# Fitting a minibinder to a DUF4256 protein

The surface this binder covers is a strand edge, flanked by aromatic side chains and a helix bearing charged residues. It belongs to a DUF4256 domain-containing protein from Mycoplasmopsis gallinacea.

Target sequence: MENKAYKLLKSLYESKIQKNLRFSWETIQKEILENKEKLDYLKAFFQIGEELELIEYEGSLFLIEMGVNSPSRRSFCYDEQARISRKKFAPENSALEWCKQNNVSLVDEKMYFFIQDLKDIDLKTSSWISTDISLRNLGGAIFGDKRYGRTFIYHNGADSYYSSRGFRTYIKLL

Starting binder, 78 residues: SDERNRVDAFIALDEDGNEELYLVFRDRDGELRQLLIASGDQVRGAHVTIQLTRDRLVDVRVRDDGTIEKRYRGLDER

Here is the predicted structure of the unmutated complex.
């Protein structure tokens, strides 16, 4: 049992990012902290995740990177195919490959709108967003930000990357 | 009526003749804002989605011939 994981998750539960969280602490303790597989997954994400929040979305419980600025993993292009296709200056990794390597998920568009409704994020940064295959097959990927209180989703080449663009990951806990 | 959620778009040229795509919209406080969202070779083929309300979006697309298309839609429409 990891006392640190217990303390961190309890702190996130008490943070009040969502005031009407349906899951009780007793349920979270029993179903996550007393479940070896889920506890190990949680601990792994605590090792790599930045500025995490515990949220309920569409009836499920998630741990998600919700810092005001996108996480420090920046200057990555969208996916591995885009990375290896570059003629010059391929980035060290891509958002999707990093997610695959770490067994985490990339935030999708509906989830991005949801978290932007909870907290103003990406006011000076932007974040890659999971892009459906039909759009990706046309060569592009999507990213989002917020300007003047409005959330924007942009389309750009999947091979592009910028020092102000990162990506946000999550895991499903329940 | 729907003026708070109207988005206009236009293409202008900078001092060097490069294209710039601007959006004109009302911010969260109702003030009219102008935002540069693409420039140069990023203008033709540009596509941006703007969230107007919790449930309402608008897509703005620039075709290869420079035609600007706007499509207002619900969050779950596609």
């Amino acid at each position: 049992m990891e006392n640190k994981a217990y303390k961190l998750l309890k702190s996130l539960y008490e943070s009040k990012i969502q005031k009407n969280l349906r899951f009780s602490w007793e349920t979270i303790q029993k179903e996550i902290l007393e479940n070896k597989e889920k506890l190990d997954y949680l601990k792994a994400f605590f090792q790599i995740g930045e500025e995490l929040e515990l949220i309920e979305y569409e009836g499920s419980l998630f741990l998600i990177e919700m810092g005001v600025n996108s996480p420090s993993r920046r200057s990555f292009c969208y996916d591995e195919q885009a990375r290896i296709s570059r003629k010059k200056f391929a980035p060290e990794n891509s958002a999707l490959e990093w997610c695959k390597q770490n067994n985490v998920s990339l935030v999708d568009e509906k989830m991005y709108f949801f978290i932007q409704d909870l907290k103003d994020i990406d006011l000076k940064t932007s974040s890659w967003i999971s892009t459906d295959i039909s759009l990706r097959n046309l060569g592009g990927a999507i990213f989002g930000d917020k300007r003047y209180g409005r959330t924007f989703i942009y389309h750009n080449g999947a091979d592009s990357y910028y020092s102000s663009r990162g990506f946000r990951t999550y895991i499903k806990l329940l | 009526s729907d003026e708070r959620n109207r988005v206009d778009a236009f293409i202008a040229l900078d001092e060097d003749g490069n294209e710039e795509l601007y959006l004109v919209f009302r911010d969260r406080d109702g003030e009219l804002r102008q935002l540069l969202i693409a420039s140069g070779d990023q203008v033709r083929g540009a596509h941006v989605t703007i969230q107007l309300t919790r449930d309402r979006l608008v897509d703005v697309r620039v075709r290869d011939d420079g035609t600007i298309e706007k499509r207002y839609r619900g969050l779950d429409e596609r």

The binder's fourth strand pairs with target Thr151, Ile153 and His155. Its second and third strands cover target Tyr148 and Phe152, while other side chains reach the helix at Phe113. All structures and outcomes here are computed, with no experimental check.

Each mutant is compared with the parent sequence, the best design so far. Mutations always refer to the binder.

## 1. Gln51Thr + Arg54Phe

What happens when strand 4 takes a threonine and the following loop a phenylalanine?

Result: The pair is predicted to be strongly deleterious, and the mutant cannot be placed reliably. In the parent, Gln51 lies against target Phe113 and Thr151, and Arg54 forms a salt bridge with target Asp117. Threonine has less reach and phenylalanine no charge, so either could be responsible.

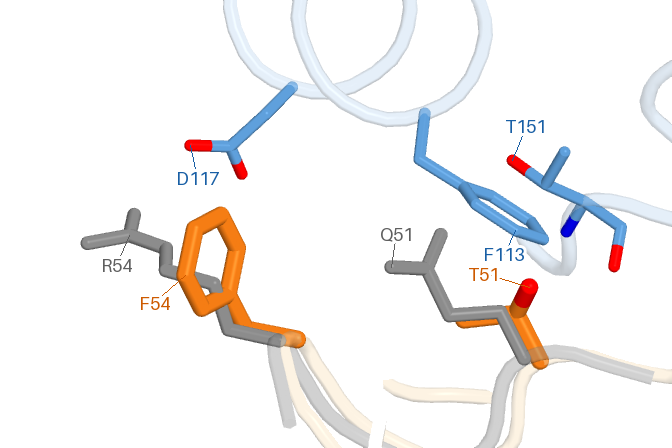
Gln51Thr + Arg54Phe overlaid on the parent's pose near target Phe113, Asp117 and Thr151, with old side chains gray, new ones orange and target residues blue. The close-ups each come from a single predicted structure, whose polar contacts are dashed; some don't hold up in repeat predictions, and the text doesn't count them.

## 2. Gln51Lys

How does a positive charge fare in strand 4?

Result: The modelled interaction gets weaker. Lys51 keeps the backbone bond to target Thr151 and the contact with Phe113, but no longer nestles against Thr151. It gains a salt bridge to target Asp117 as binder Arg54 loses its own, apparently just trading partners.

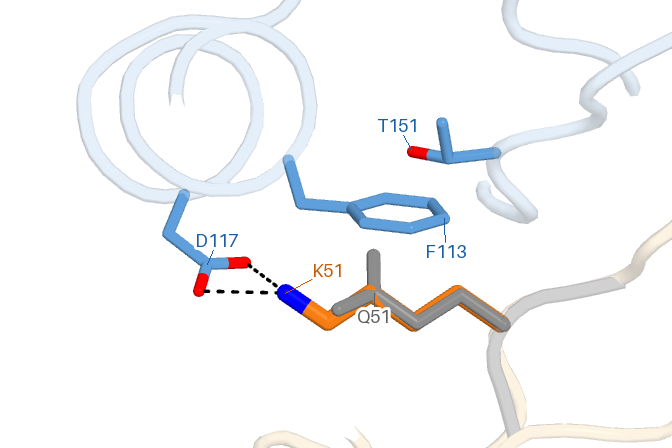
Gln51Lys with target Phe113, Asp117 and Thr151.

## 3. Leu23His + Arg73Val

What comes of histidine in strand 2 and valine in strand 6?

Result: The modelled interaction gets much weaker, with no dependable binding arrangement. Leu23 rests on target Phe152 in the parent, while Arg73 only grazes target Glu109. Polar histidine may suit that greasy spot poorly, but the mutations cannot be separated.

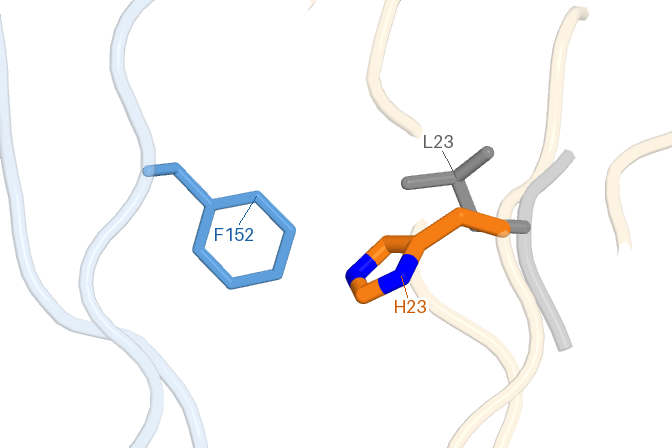
Leu23His overlaid on the parent's pose beside target Phe152.

## 4. Leu57Val

What does a shorter hydrophobic side chain do in strand 5?

Result: It is predicted to be beneficial, and this mutant becomes the parent sequence. Valine touches target Phe113 as leucine did, and binder Gln51 gains a backbone hydrogen bond to target Arg150. Valine favors strands, and its smaller size may let the neighboring strand settle closer.

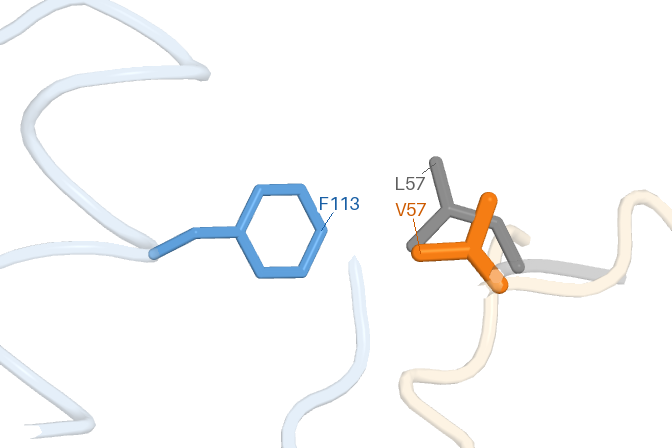
Leu57Val beside target Phe113.

## 5. Glu3Pro + Ile50Met

What follows from proline in the opening loop and methionine in strand 4?

Result: Together they are predicted to be strongly deleterious. Neither residue at position 3 holds a steady target contact. Met50 keeps isoleucine's contact with target Phe152 and also reaches Arg150, but binder Arg28 loses its backbone bond to target Tyr148. That loss may matter, though neither mutation can be singled out.

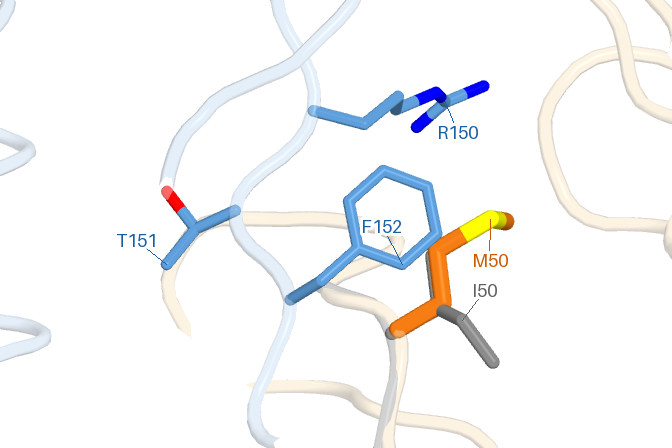
Ile50Met with target Arg150, Thr151 and Phe152.

## 6. Ile50Met + Gln51Lys

How do these neighbors in strand 4 behave together?

Result: The modelled interaction gets weaker. Met50 again adds contact with target Arg150. Lys51 gains a salt bridge to target Asp117 and a hydrogen bond to the Phe113 backbone, but gives up glutamine's side-chain contacts with Thr151. Binder Arg54 keeps its bridge here, so displacing it cannot be the general explanation.

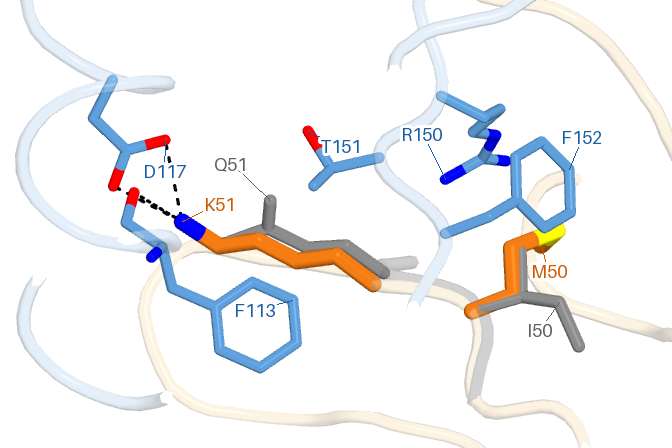
Ile50Met + Gln51Lys with target Phe113, Asp117, Arg150, Thr151 and Phe152.

## 7. Phe25Met

What if a flexible chain replaces the ring in strand 2?

Result: A large deleterious effect is predicted. Phe25 spans target Tyr148, Arg150 and Phe152, whereas methionine touches only Phe152. Binder Leu35 and Ile37 pick up contacts with the target's rings, but apparently cannot replace one broad, flat side chain.

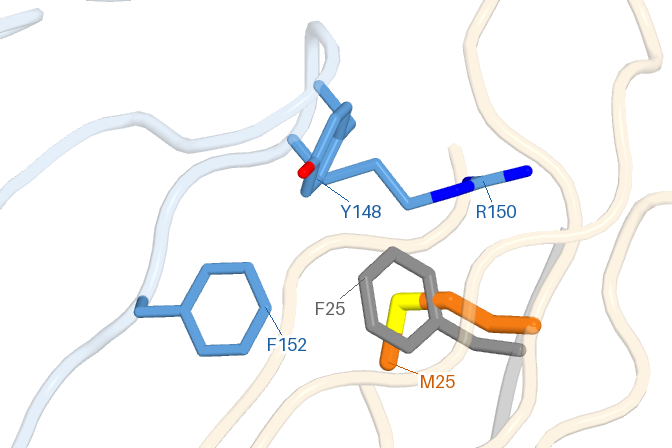
Phe25Met with target Tyr148, Arg150 and Phe152.

## 8. Thr49Val

What is the effect of exchanging a hydroxyl for a methyl in strand 4?

Result: The modelled interaction gets much weaker. Like threonine, valine lies against target Ile153 and bonds to its backbone, so the contacts do not explain the drop. The hydroxyl may simply suit this partly polar setting better.

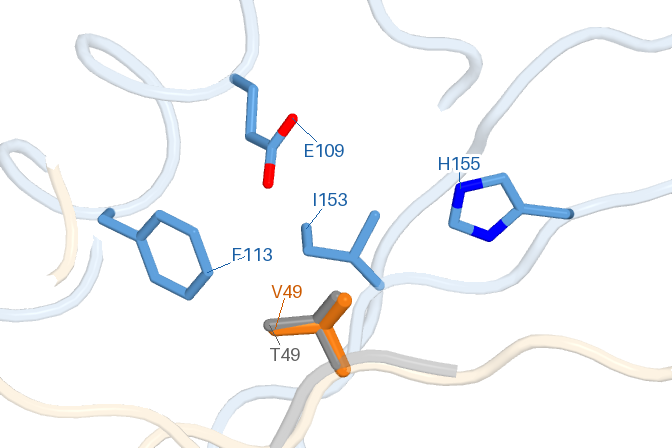
Thr49Val with target Glu109, Phe113, Ile153 and His155.

## 9. Gln34Arg + Ile50Met

What about arginine in strand 3 alongside methionine in strand 4?

Result: The combination is predicted to be beneficial and becomes the parent sequence. Position 34 makes no lasting target contact before or after, while Met50 extends from target Phe152 to Arg150. It did the same in mutants 5 and 6, which fared worse, so the credit belongs to the pair.

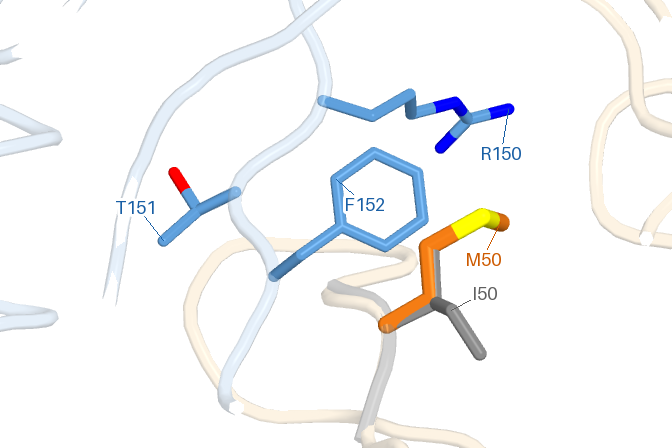
Ile50Met with target Arg150, Thr151 and Phe152.

## 10. Phe25Tyr + Asp27Thr

How does strand 2 respond to these hydroxyl-bearing residues?

Result: The prediction is strongly deleterious. Tyr25 keeps target Arg150 but loses Tyr148 and Phe152, and Thr27 drops aspartate's contact with Tyr148. Hydrogen bonds from binder Asn5 to target Arg150 and binder Arg28 to target Tyr148 also vanish. Either mutation could be loosening the hold on the aromatic patch.

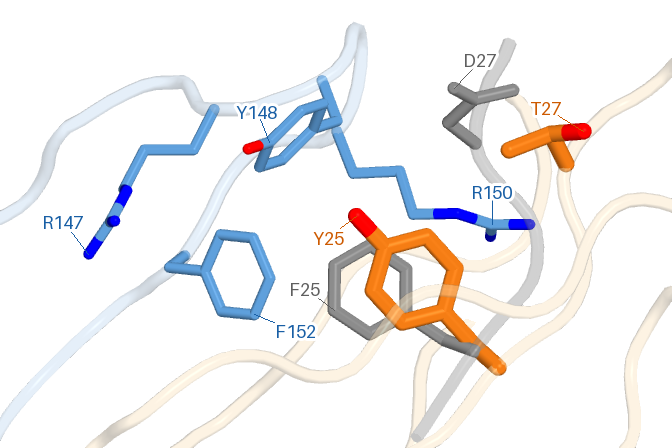
Phe25Tyr + Asp27Thr with target Arg147, Tyr148, Arg150 and Phe152.

## 11. Gln51Lys

What does this lysine do in the current parent sequence?

Result: It is predicted to be neutral, and the parent stays. Lysine takes target Asp117 from binder Arg54 and loses glutamine's side-chain hydrogen bond to target Thr151, while still touching Thr151 and Phe113. Comparison with mutant 2 suggests that its effect depends on the surrounding sequence.

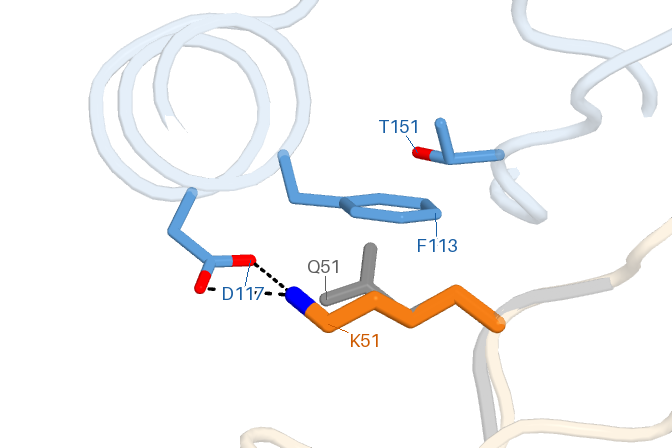
Gln51Lys with target Phe113, Asp117 and Thr151.

## 12. Arg33His + Leu52Phe

What happens when rings enter strands 3 and 4?

Result: The modelled interaction gets weaker. His33 still touches target Tyr148, and Phe52 keeps the backbone bond to target Arg150. However, binder Arg28 loses its links to target Asp120 and Tyr148, and binder Asn5 its bond to Arg150. The new shapes may nudge these loops away.

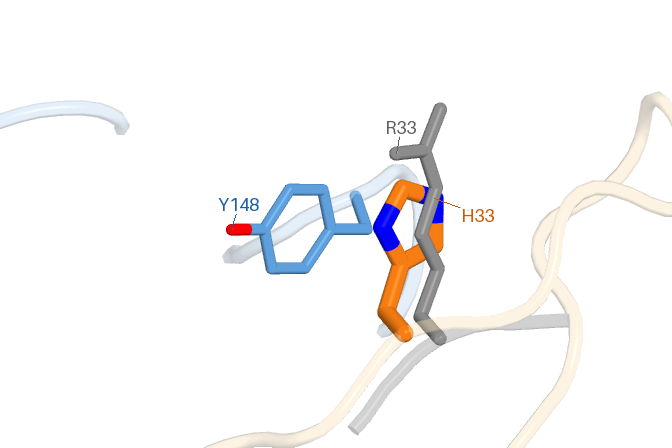
Arg33His beside target Tyr148.

## 13. Leu75Gln

How does a polar side chain fare in the last loop?

Result: A neutral effect is predicted, so leucine stays. Glutamine also rests against target Phe113, probably through its methylene groups, although binder Gln51 no longer lies snugly against target Thr151.

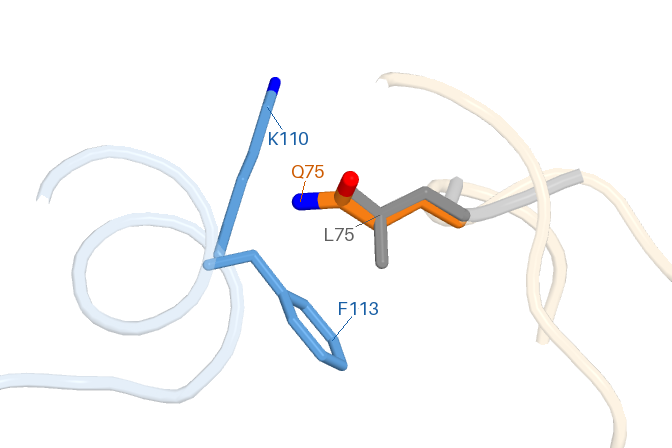
Leu75Gln with target Lys110 and Phe113.

## 14. Glu3Pro

What does proline alone do in the opening loop?

Result: The modelled interaction is essentially unchanged, and the parent is kept. Position 3 stays clear of the target, while binder Asn5 loses its hydrogen bond to target Arg150. That bond looks dispensable, and the drop in mutant 5 may reflect the combination or the earlier parent.

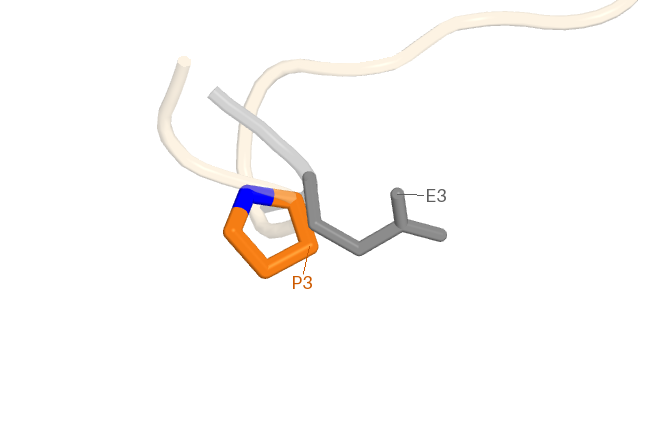
Glu3Pro, with no target residue near enough to draw.

## 15. Leu21Phe + Gln51Lys

What if a strand 2 phenylalanine accompanies the lysine?

Result: The pair is predicted to be neutral and is not carried forward. Neither residue at position 21 engages the target. Lys51 replaces binder Arg54 at target Asp117 and loses glutamine's side-chain contacts with Thr151, while binder Ile37 gains contact with target Tyr154.

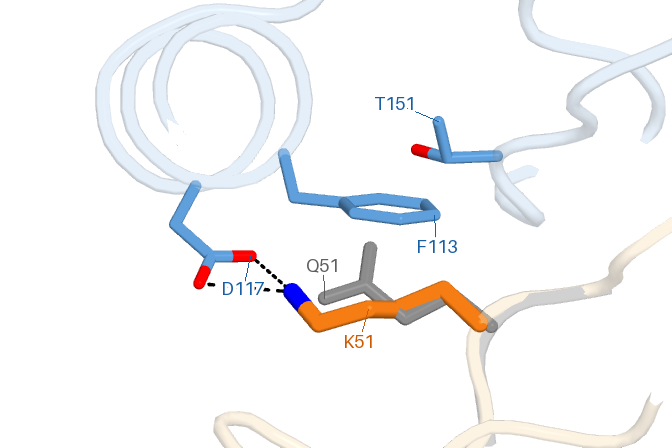
Gln51Lys with target Phe113, Asp117 and Thr151.

## 16. Gln51Lys + Tyr72Arg

And with an arginine in strand 6?

Result: The modelled interaction holds level, leaving the parent in place. Position 72 has no steady target contact as tyrosine or arginine. Lys51 again takes over the bridge to target Asp117 and keeps only its backbone link to Thr151.

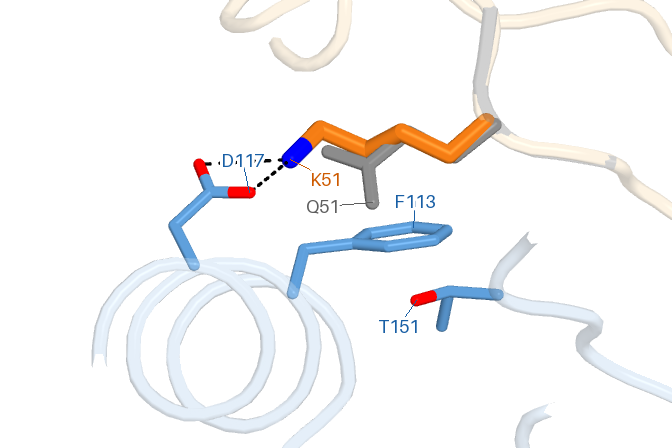
Gln51Lys with target Phe113, Asp117 and Thr151.

## 17. Leu32Glu + Gln51Lys

How does the lysine combine with a negative charge in strand 3?

Result: The prediction is neutral, and the parent remains. Position 32 stays out of the interface. Lys51 lies against target Phe113 and Thr151, but its bridge to Asp117 again replaces that of binder Arg54, apparently for no net gain.

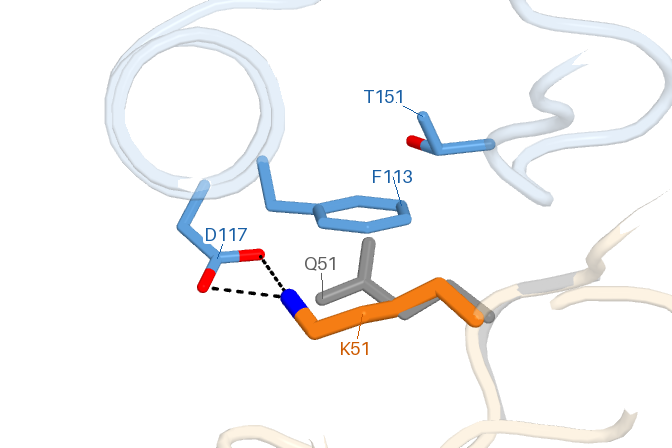
Gln51Lys with target Phe113, Asp117 and Thr151.

## What the target wants

The best design is mutant 9, carrying Gln34Arg + Ile50Met + Leu57Val. Its modelled interaction is much stronger than the starting binder's, and its interface is predicted with confidence.

Final sequence: SDERNRVDAFIALDEDGNEELYLVFRDRDGELRRLLIASGDQVRGAHVTMQLTRDRVVDVRVRDDGTIEKRYRGLDER

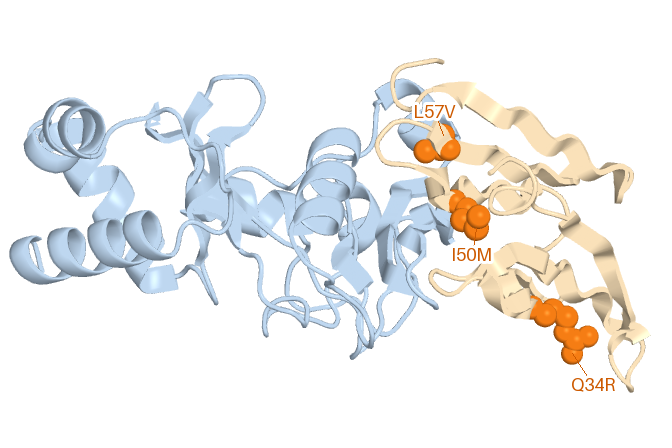
The final complex, with the target pale blue, the binder pale orange and side chains that differ from the start as orange spheres.

The predictions favor a binder strand, residues 47 to 52, that hydrogen-bonds along target Arg150 to His155, with a small polar threonine at 49 and glutamine at 51. Beside it, they favor phenylalanine at binder position 25, spanning target Tyr148, Arg150 and Phe152. Flexible Met50 helps cover this patch, though its predicted benefit appears only together with Arg34.

Against target Phe113, compact valine is preferred to leucine at binder position 57, while position 75 accepts leucine or glutamine. Complementary charges line the rim: binder Arg28, Arg54 and Asp76 meet target Asp120, Asp117 and Lys110.

The predictions argue against removing the ring at 25 or the hydroxyl at 49, and against combinations that pull binder Arg28 away from target Tyr148. Lysine at 51 never brings a predicted gain, and its new salt bridge usually just displaces an existing one.